# Editing a minibinder against a rubrerythrin domain

The target was a rubrerythrin diiron-binding domain-containing protein from an Altiarchaeales archaeon, or possibly one domain of it. Its site was largely helical, with a hydrophobic patch bordered by charged side chains and loops.

Target sequence: MEDKSNIIGIIFDFAIHLEEENHFFYNECALKVRDKEAKDMFNFLANEESKHRDIVINLKNKYLMDSDEEYQIGEIESGNISTEVIDKDEIVEKYDLLDVLNRAIYVEKQSIKLYKNLLNEEFPGYVKDALRRIIEEEERHLSILENEMKSVTDVGAFVDFREVTY

Starting binder, 70 residues: MMEIAKKVVKVMKERGLSRIEASILLYLAFFVKNDNDDLDDDEIIEKALKLFKKYAPKSIKRWKKFYNKL

Modelled complex:
């Protein structure tokens, strides 16, 4: 019982972490792009990832029944935090929009793969229903990004993504 | 997913990782698995642990910044 709860808790914490990393990524994209349609799209996607994080938090709390939850960030000793590393998480002032879109497409595909993997696990129906909803939303996000990739490639411009989303 | 998560929990207990650290390790293991179809779960965990030393401080910094605003 307790070992299973630890494992399930860690799986939920992992999904929450993934959504938070995606949220940070999209917020950074929105801050750095200058194109209004691109900025609006990335702000939308960042908000969607925050909603998915909250859904998974609620699923975790309900599934574990008694959430004397020690889900707290910031308990990590700060002395182990190294100096900033310029890496894939850094966004330059004027970075390649195609590269950003490719990274965003990768992010959405990983989220879809995660939630599809979780559907294969033994969970109550209300968990599976929420996972299916999240997958559908992530697939729509992937479609938005692929459409913008095609538009940027074909005509050099973003389009209003809201014309193909709900 | 359950099998790799079980191994992460075992590593958590053996090495005294917090639940946050274990979730980051599982996050890293997930990406290692997706990028390496030919690795078994033990090899995946070993690679994720090496990545943990490099990437966990950056990920933890972002988590602290986000959650400390809440």
């Amino acid at each position: 019982m307790e070992d299973k709860s630890n494992i399930i808790g860690i799986i939920f914490d992992f999904a929450i972490h993934l959504e938070e990393e995606n949220h940070f990524f999209y917020n950074e994209c929105a801050l750095k792009v200058r194109d209004k349609e691109a900025k609006d799209m990335f702000n939308f996607l960042a908000n969607e990832e925050s909603k998915h994080r909250d859904i998974v938090i609620n699923l975790k709390n309900k599934y574990l029944m008694d959430s004397d939850e020690e889900y707290q960030i910031g308990e990590i000793e700060s002395g182990n935090i190294s100096t900033e590393v310029i890496d894939k998480d850094e966004i330059v002032e004027k970075y390649d929009l195609l590269d950003v879109l490719n990274r965003a497409i990768y992010v959405e595909k990983q989220s879809i793969k995660l939630y599809k993997n979780l559907l294969n696990e033994e969970f109550p129906g209300y968990v599976k229903d929420a996972l299916r909803r999240i997958i559908e939303e992530e697939e729509r996000h992937l479609s938005i990004l692929e459409n913008e990739m095609k538009s940027v490639t074909d005509v050099g411009a973003f389009v209003d993504f809201r014309e193909v989303t709900y | 997913m359950m099998e790799i998560a079980k191994k992460v929990v075992k590593v958590m207990k053996e090495r005294g990782l917090s639940r946050i650290e274990a979730s980051i390790l599982l996050y890293l293991a997930f990406f290692v698995k997706n990028d390496n179809d030919d690795l078994d779960d033990d090899e995946i965990i070993e690679k994720a642990l090496k990545l943990f030393k490099k990437y966990a401080p950056k990920s933890i910094k972002r988590w602290k910044k986000f959650y400390n605003k809440l």

All structures and binding effects described here came from computational prediction, not from experiments. Each mutant was made by editing the best binder so far, called the reference, and was compared with it.

## Asparagine 34 to glutamine, isoleucine 60 to valine

In predicted binding, this pair was neither a gain nor a loss, and the reference stayed. The longer Gln34 still touched target Gln110 and Lys113 but lost the hydrogen bond to Gln110. Binder position 60 only grazed the target with either side chain.

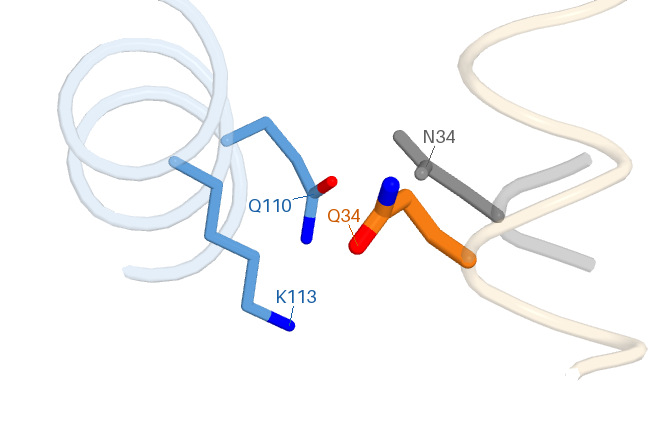
Asparagine 34 to glutamine, with the old side chain gray, the new one orange, and target Gln110 and Lys113 blue. Throughout, dashed lines are the polar contacts of just the one model drawn; the discussion ignores those that don't recur across predictions.

## Arginine 62 to lysine, phenylalanine 66 to arginine

This mutant was predicted to associate about as readily as the reference and was not kept. Lys62 gave up a salt bridge to target Glu21 and packing against target Phe24. Arg66 took over both in place of the phenylalanine's contacts, which may have compensated.

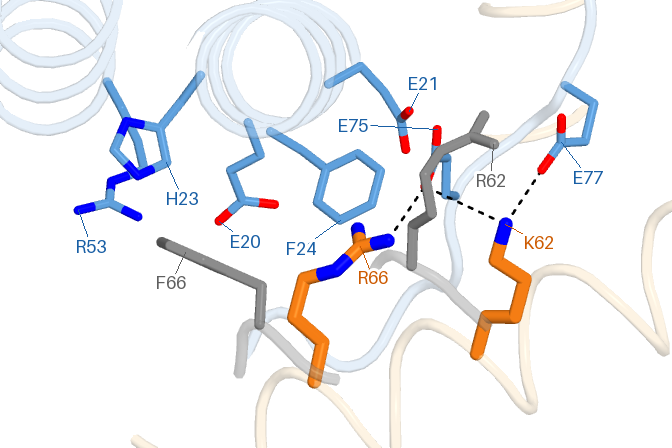
Arginine 62 to lysine and phenylalanine 66 to arginine, with target Glu20, Glu21, Phe24 and Arg53.

## Tyrosine 27 to phenylalanine, asparagine 34 to lysine

These edits produced weaker computed binding. Phe27 retained the tyrosine's partners, whereas Lys34 left target Gln110 and Lys113 for Tyr106. The binder shifted, and its Phe30 and Phe31 lost some packing, a plausible cost that could not be assigned to either edit alone.

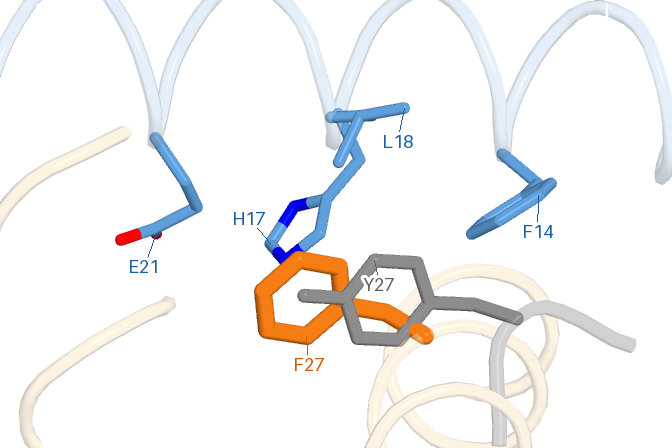
Tyrosine 27 to phenylalanine, with target Phe14, His17, Leu18 and Glu21.

## Methionine 1 to arginine, phenylalanine 30 to tyrosine

The combination reduced predicted affinity. Met1 had rested on target Phe14, and Phe30 on target Phe14, Gln110, Lys113 and Leu114. Added charge or a protruding hydroxyl may have suited this patch poorly, but the mutant could not be placed reliably.

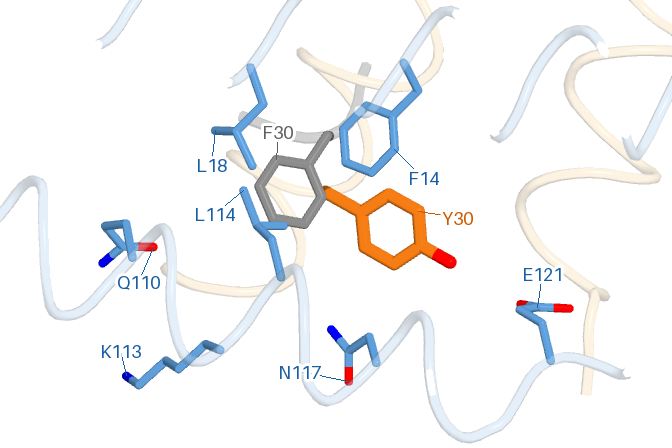
Phenylalanine 30 to tyrosine, with target Phe14, Gln110, Lys113 and Leu114.

## Phenylalanine 31 to isoleucine, tyrosine 67 to arginine

In modelled binding, this mutant was about level with the reference, which stayed. Ile31 surrendered nearly all the ring's packing on target Leu18, Tyr106 and Gln110. Arg67 exchanged target Ile73 for packing and a backbone hydrogen bond at Ile76, perhaps an offset, although binder Arg62 lost its salt bridge.

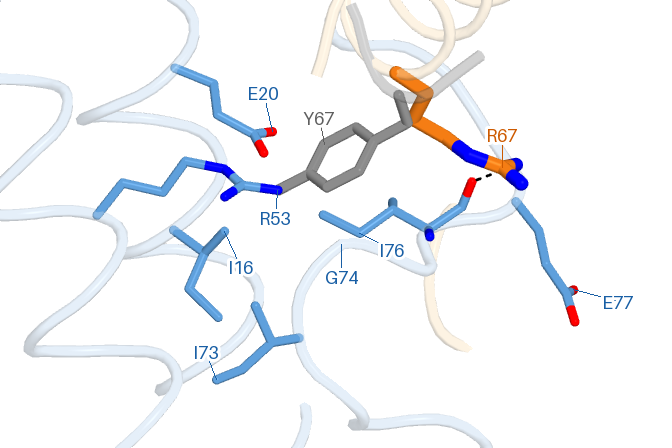
Tyrosine 67 to arginine, with target Ile73 and Ile76.

## Valine 8 to arginine, phenylalanine 66 to tryptophan

This mutant was expected to associate far less readily, and its placement was uncertain. Val8 had made no lasting target contact, so arginine there may have disturbed the binder's fold. Alternatively, tryptophan may have been too bulky where Phe66 had met target Glu20, His23 and Arg53.

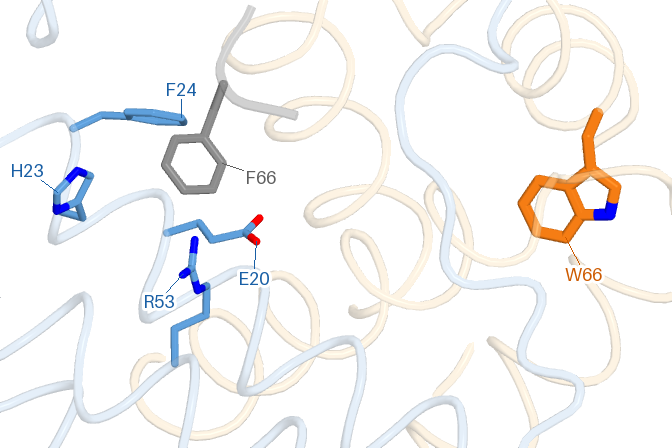
Phenylalanine 66 to tryptophan, overlaid on the earlier pose, with target Glu20, His23, Phe24 and Arg53.

## Valine 11 to isoleucine, phenylalanine 52 to leucine

These edits left predicted binding essentially unaltered and were dropped. Neither position engaged the target steadily, before or after. As the pose shifted, binder Trp63 and Phe66 gained packing while Tyr67 lost it.

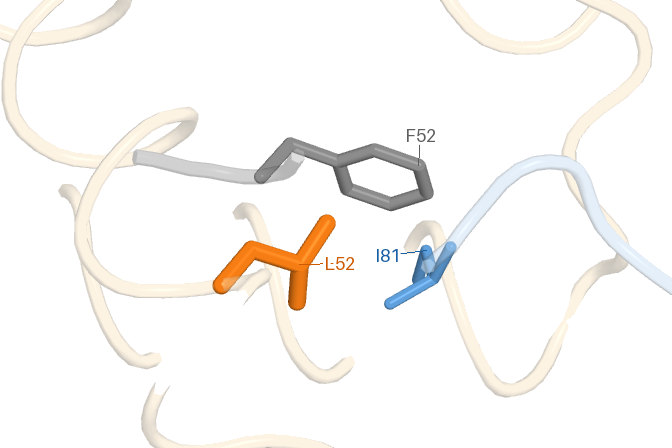
Phenylalanine 52 to leucine, with target Ile81.

## Alanine 56 to serine

Alanine 56 to serine enhanced predicted affinity, and the mutant became the reference. Neither side chain at this loop position held the target steadily, so the benefit seemed indirect. The binder resettled: its Arg19 reached target Gly9, its Phe66 reached target Ile57, and its Tyr67 hydrogen-bonded to target Asp13.

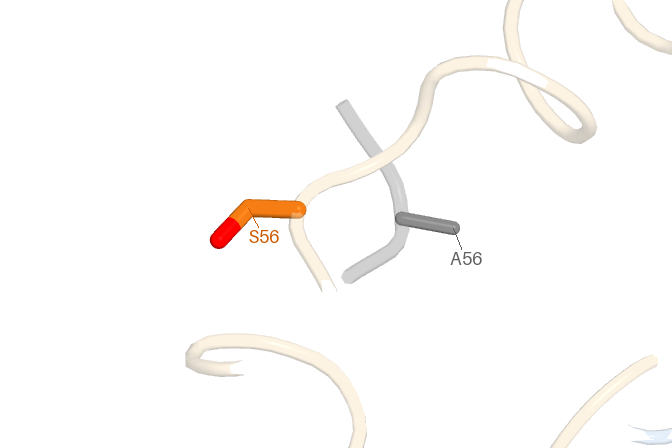
Alanine 56 to serine, with no target residue near enough to draw.

## Tyrosine 67 to histidine

In computed binding, tyrosine 67 to histidine was a step backward. His67 still touched target Asp13 but lost the hydrogen bond, probably because it lacked the reach of the tyrosine hydroxyl. Binder Arg19, Arg62 and Phe66 also shed some packing.

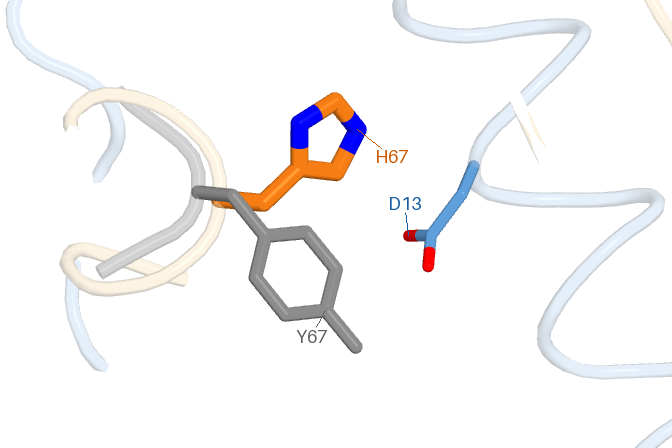
Tyrosine 67 to histidine, with target Asp13 and the old binder overlaid on the new pose.

## Phenylalanine 30 to histidine, phenylalanine 52 to leucine

This mutant was predicted to associate more readily, and both edits were carried forward. His30 kept a ring against target Phe14, Lys113 and Leu114 while adding a hydrogen bond to the backbone of Gln110, which a phenylalanine side chain cannot offer. Binder Met1 gained packing on target Ile11, Asn117 and Leu118. Leu52 merely brushed target Ile81 and had earlier been part of a neutral pair, making His30 the likelier, though unproven, contributor.

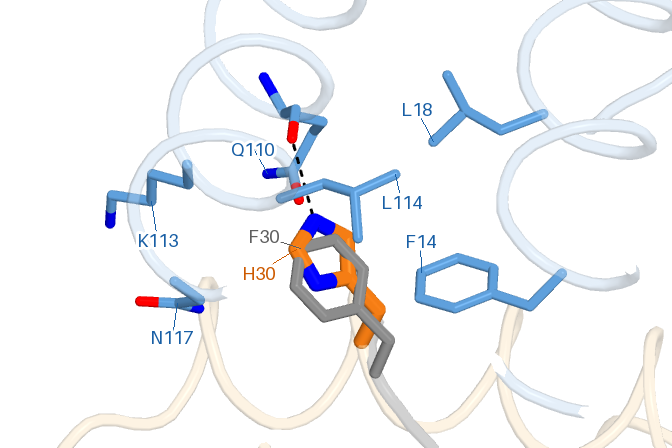
Phenylalanine 30 to histidine, with target Phe14, Gln110, Lys113 and Leu114.

## Methionine 2 to leucine, aspartate 35 to arginine

What these edits produced was far weaker modelled binding. The branched Leu2 lost methionine's packing on target Ile7 and Ile8, along with its backbone hydrogen bond to target Glu121. Arg35 lost the aspartate's hydrogen bond to target Tyr106. Either loss could have mattered, as could the reduced packing of binder Met1.

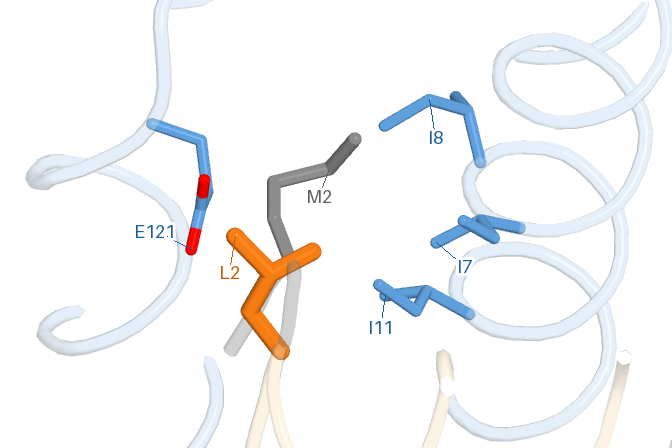
Methionine 2 to leucine, with target Ile7, Ile8, Ile11 and Glu121.

## Asparagine 34 to glutamine, proline 57 to threonine

The pair sharply reduced predicted affinity. Gln34 hydrogen-bonded to target Lys113 instead of Gln110. Where Pro57 had lain against target Ile81 and Ser82, Thr57 formed hydrogen bonds with the target backbone from Gly79 to Ile81. Gln34 had been tolerated before, so losing proline's rigidity may have outweighed these new bonds.

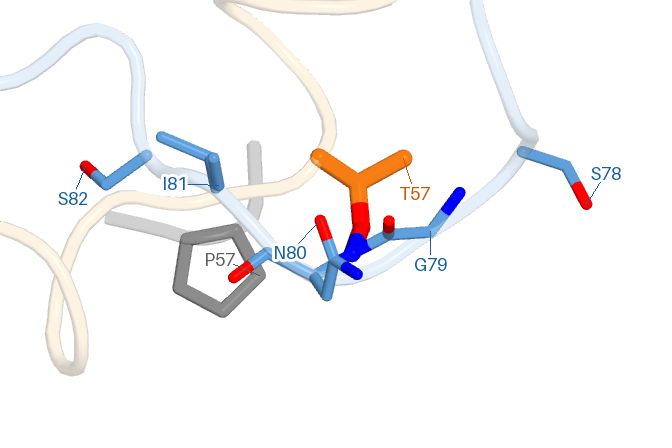
Proline 57 to threonine, with target Gly79, Asn80, Ile81 and Ser82.

## Lysine 54 to isoleucine

In predicted binding, lysine 54 to isoleucine was a large step backward. Lys54 had only skimmed target Ser82 and Thr83, and Ile54 made no stable contact. The contacts did not explain so large an effect.

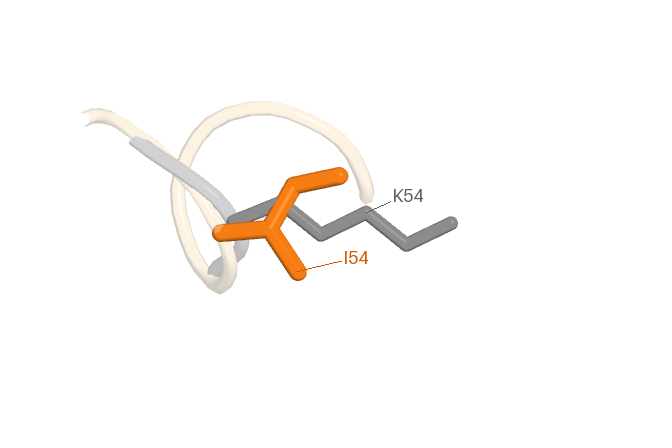
Lysine 54 to isoleucine, with the old binder overlaid on the new pose and no target residue near enough to draw.

## Lysine 6 to glutamate, leucine 26 to methionine

This mutant was expected to associate more readily and became the reference. Glu6 touched target Ile7 as lysine had. Met26 stayed on target Ile10 and Phe14 but left Ile11, while binder Met1 gained target Leu114. Flexible methionine may have fitted the hydrophobic patch better, but the contacts singled out neither edit.

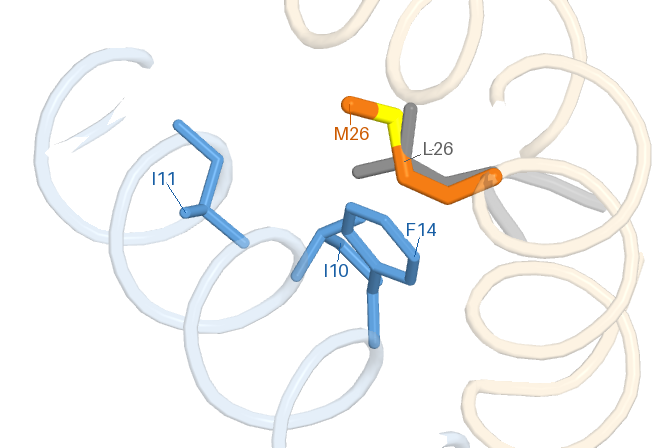
Leucine 26 to methionine, with target Ile10, Ile11 and Phe14.

## Lysine 13 to methionine, leucine 70 to valine

These edits produced much weaker computed binding. Uncharged Met13 could not maintain the salt bridge to target Asp3, whereas Val70 preserved the contact with target Ile57. The lost charge pair was therefore the more probable cause.

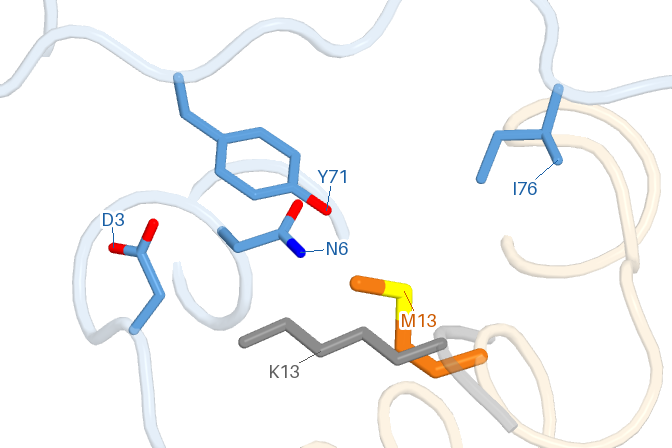
Lysine 13 to methionine, with target Asp3, Asn6, Tyr71 and Ile76.

## Serine 56 to alanine

Reverting serine 56 to alanine greatly reduced modelled affinity. In this reference, Ser56 hydrogen-bonded to target Glu84. Alanine, lacking the hydroxyl, only grazed the target, and binder Phe66 and Tyr67 lost some packing. Together with the earlier gain from serine, this suggested that it helped set the pose.

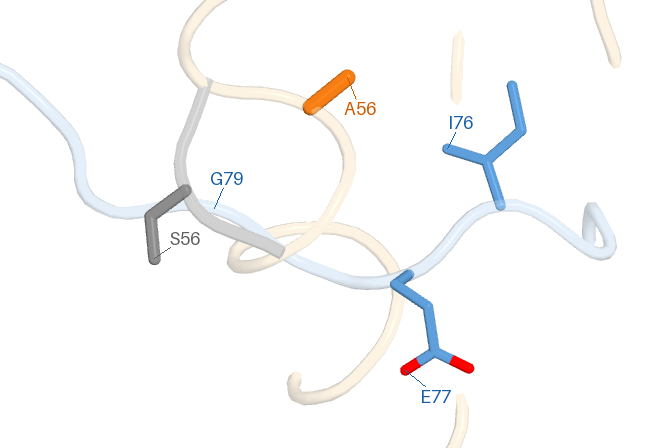
Serine 56 to alanine, with target Ile76, Glu77 and Gly79 and the old binder overlaid on the new pose.

## Arginine 19 to methionine, tryptophan 63 to asparagine

In predicted binding, this pair fell far behind the reference, and no trustworthy pose emerged. Arg19 had formed a salt bridge with target Asp13 and a hydrogen bond to Asn6, despite the like charge of target Lys60 nearby. Trp63 had covered target Ile16 and His17. Removing the charge, the large ring or both presumably cost the binder an anchor.

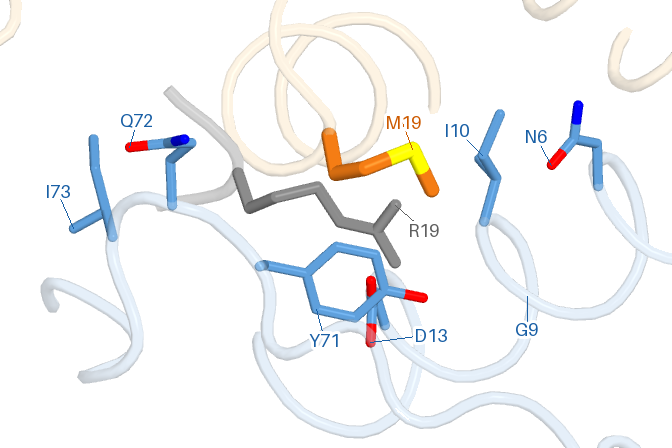
Arginine 19 to methionine, with target Asn6, Gly9, Ile10, Asp13 and Tyr71.

## The resulting design

The best design carried lysine 6 to glutamate, leucine 26 to methionine, phenylalanine 30 to histidine, phenylalanine 52 to leucine and alanine 56 to serine. Its predicted binding was far better than the starting binder's, and its interface was modelled with confidence.

Final sequence: MMEIAEKVVKVMKERGLSRIEASILMYLAHFVKNDNDDLDDDEIIEKALKLLKKYSPKSIKRWKKFYNKL

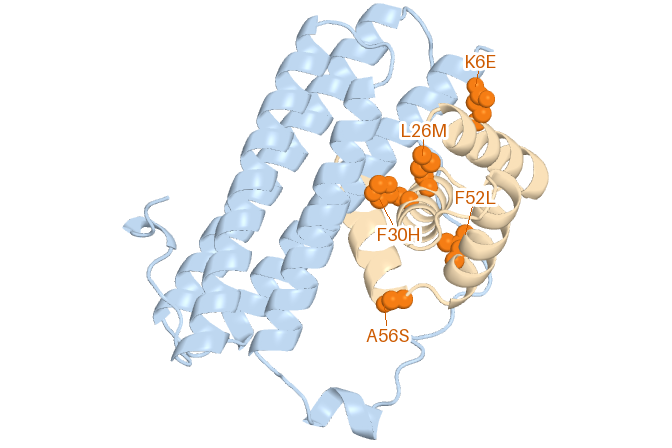
The final complex, with the target pale blue, the binder pale orange, and side chains that differ from the start as orange spheres.

## What the predictions favored

The favored binders covered the hydrophobic patch around target Ile7, Ile10, Ile11, Phe14 and Leu114 with methionines at binder positions 1, 2 and 26 and rings at 27 and 30, where histidine also supplied a hydrogen bond. Binder Trp63 and Phe66 extended the aromatic cover to target His17 and Ile57.

Around that core, the predictions favored matched polar partners. Positive binder residues at 13, 19 and 62 met target Asp3, Asp13 and Glu21, respectively. Binder Asn34, Asp35, Ser56 and Tyr67 hydrogen-bonded to target Gln110, Tyr106, Glu84 and Asp13, in that order. Of these, only Ser56 and Tyr67 were supported by single edits.

The predictions disfavored alanine at binder position 56, histidine at 67 and, for unclear reasons, isoleucine at 54. With less certainty, paired edits argued against neutralizing binder Lys13 or Arg19, placing arginine at 1, 8 or 35, or replacing Met2, Pro57 or Trp63.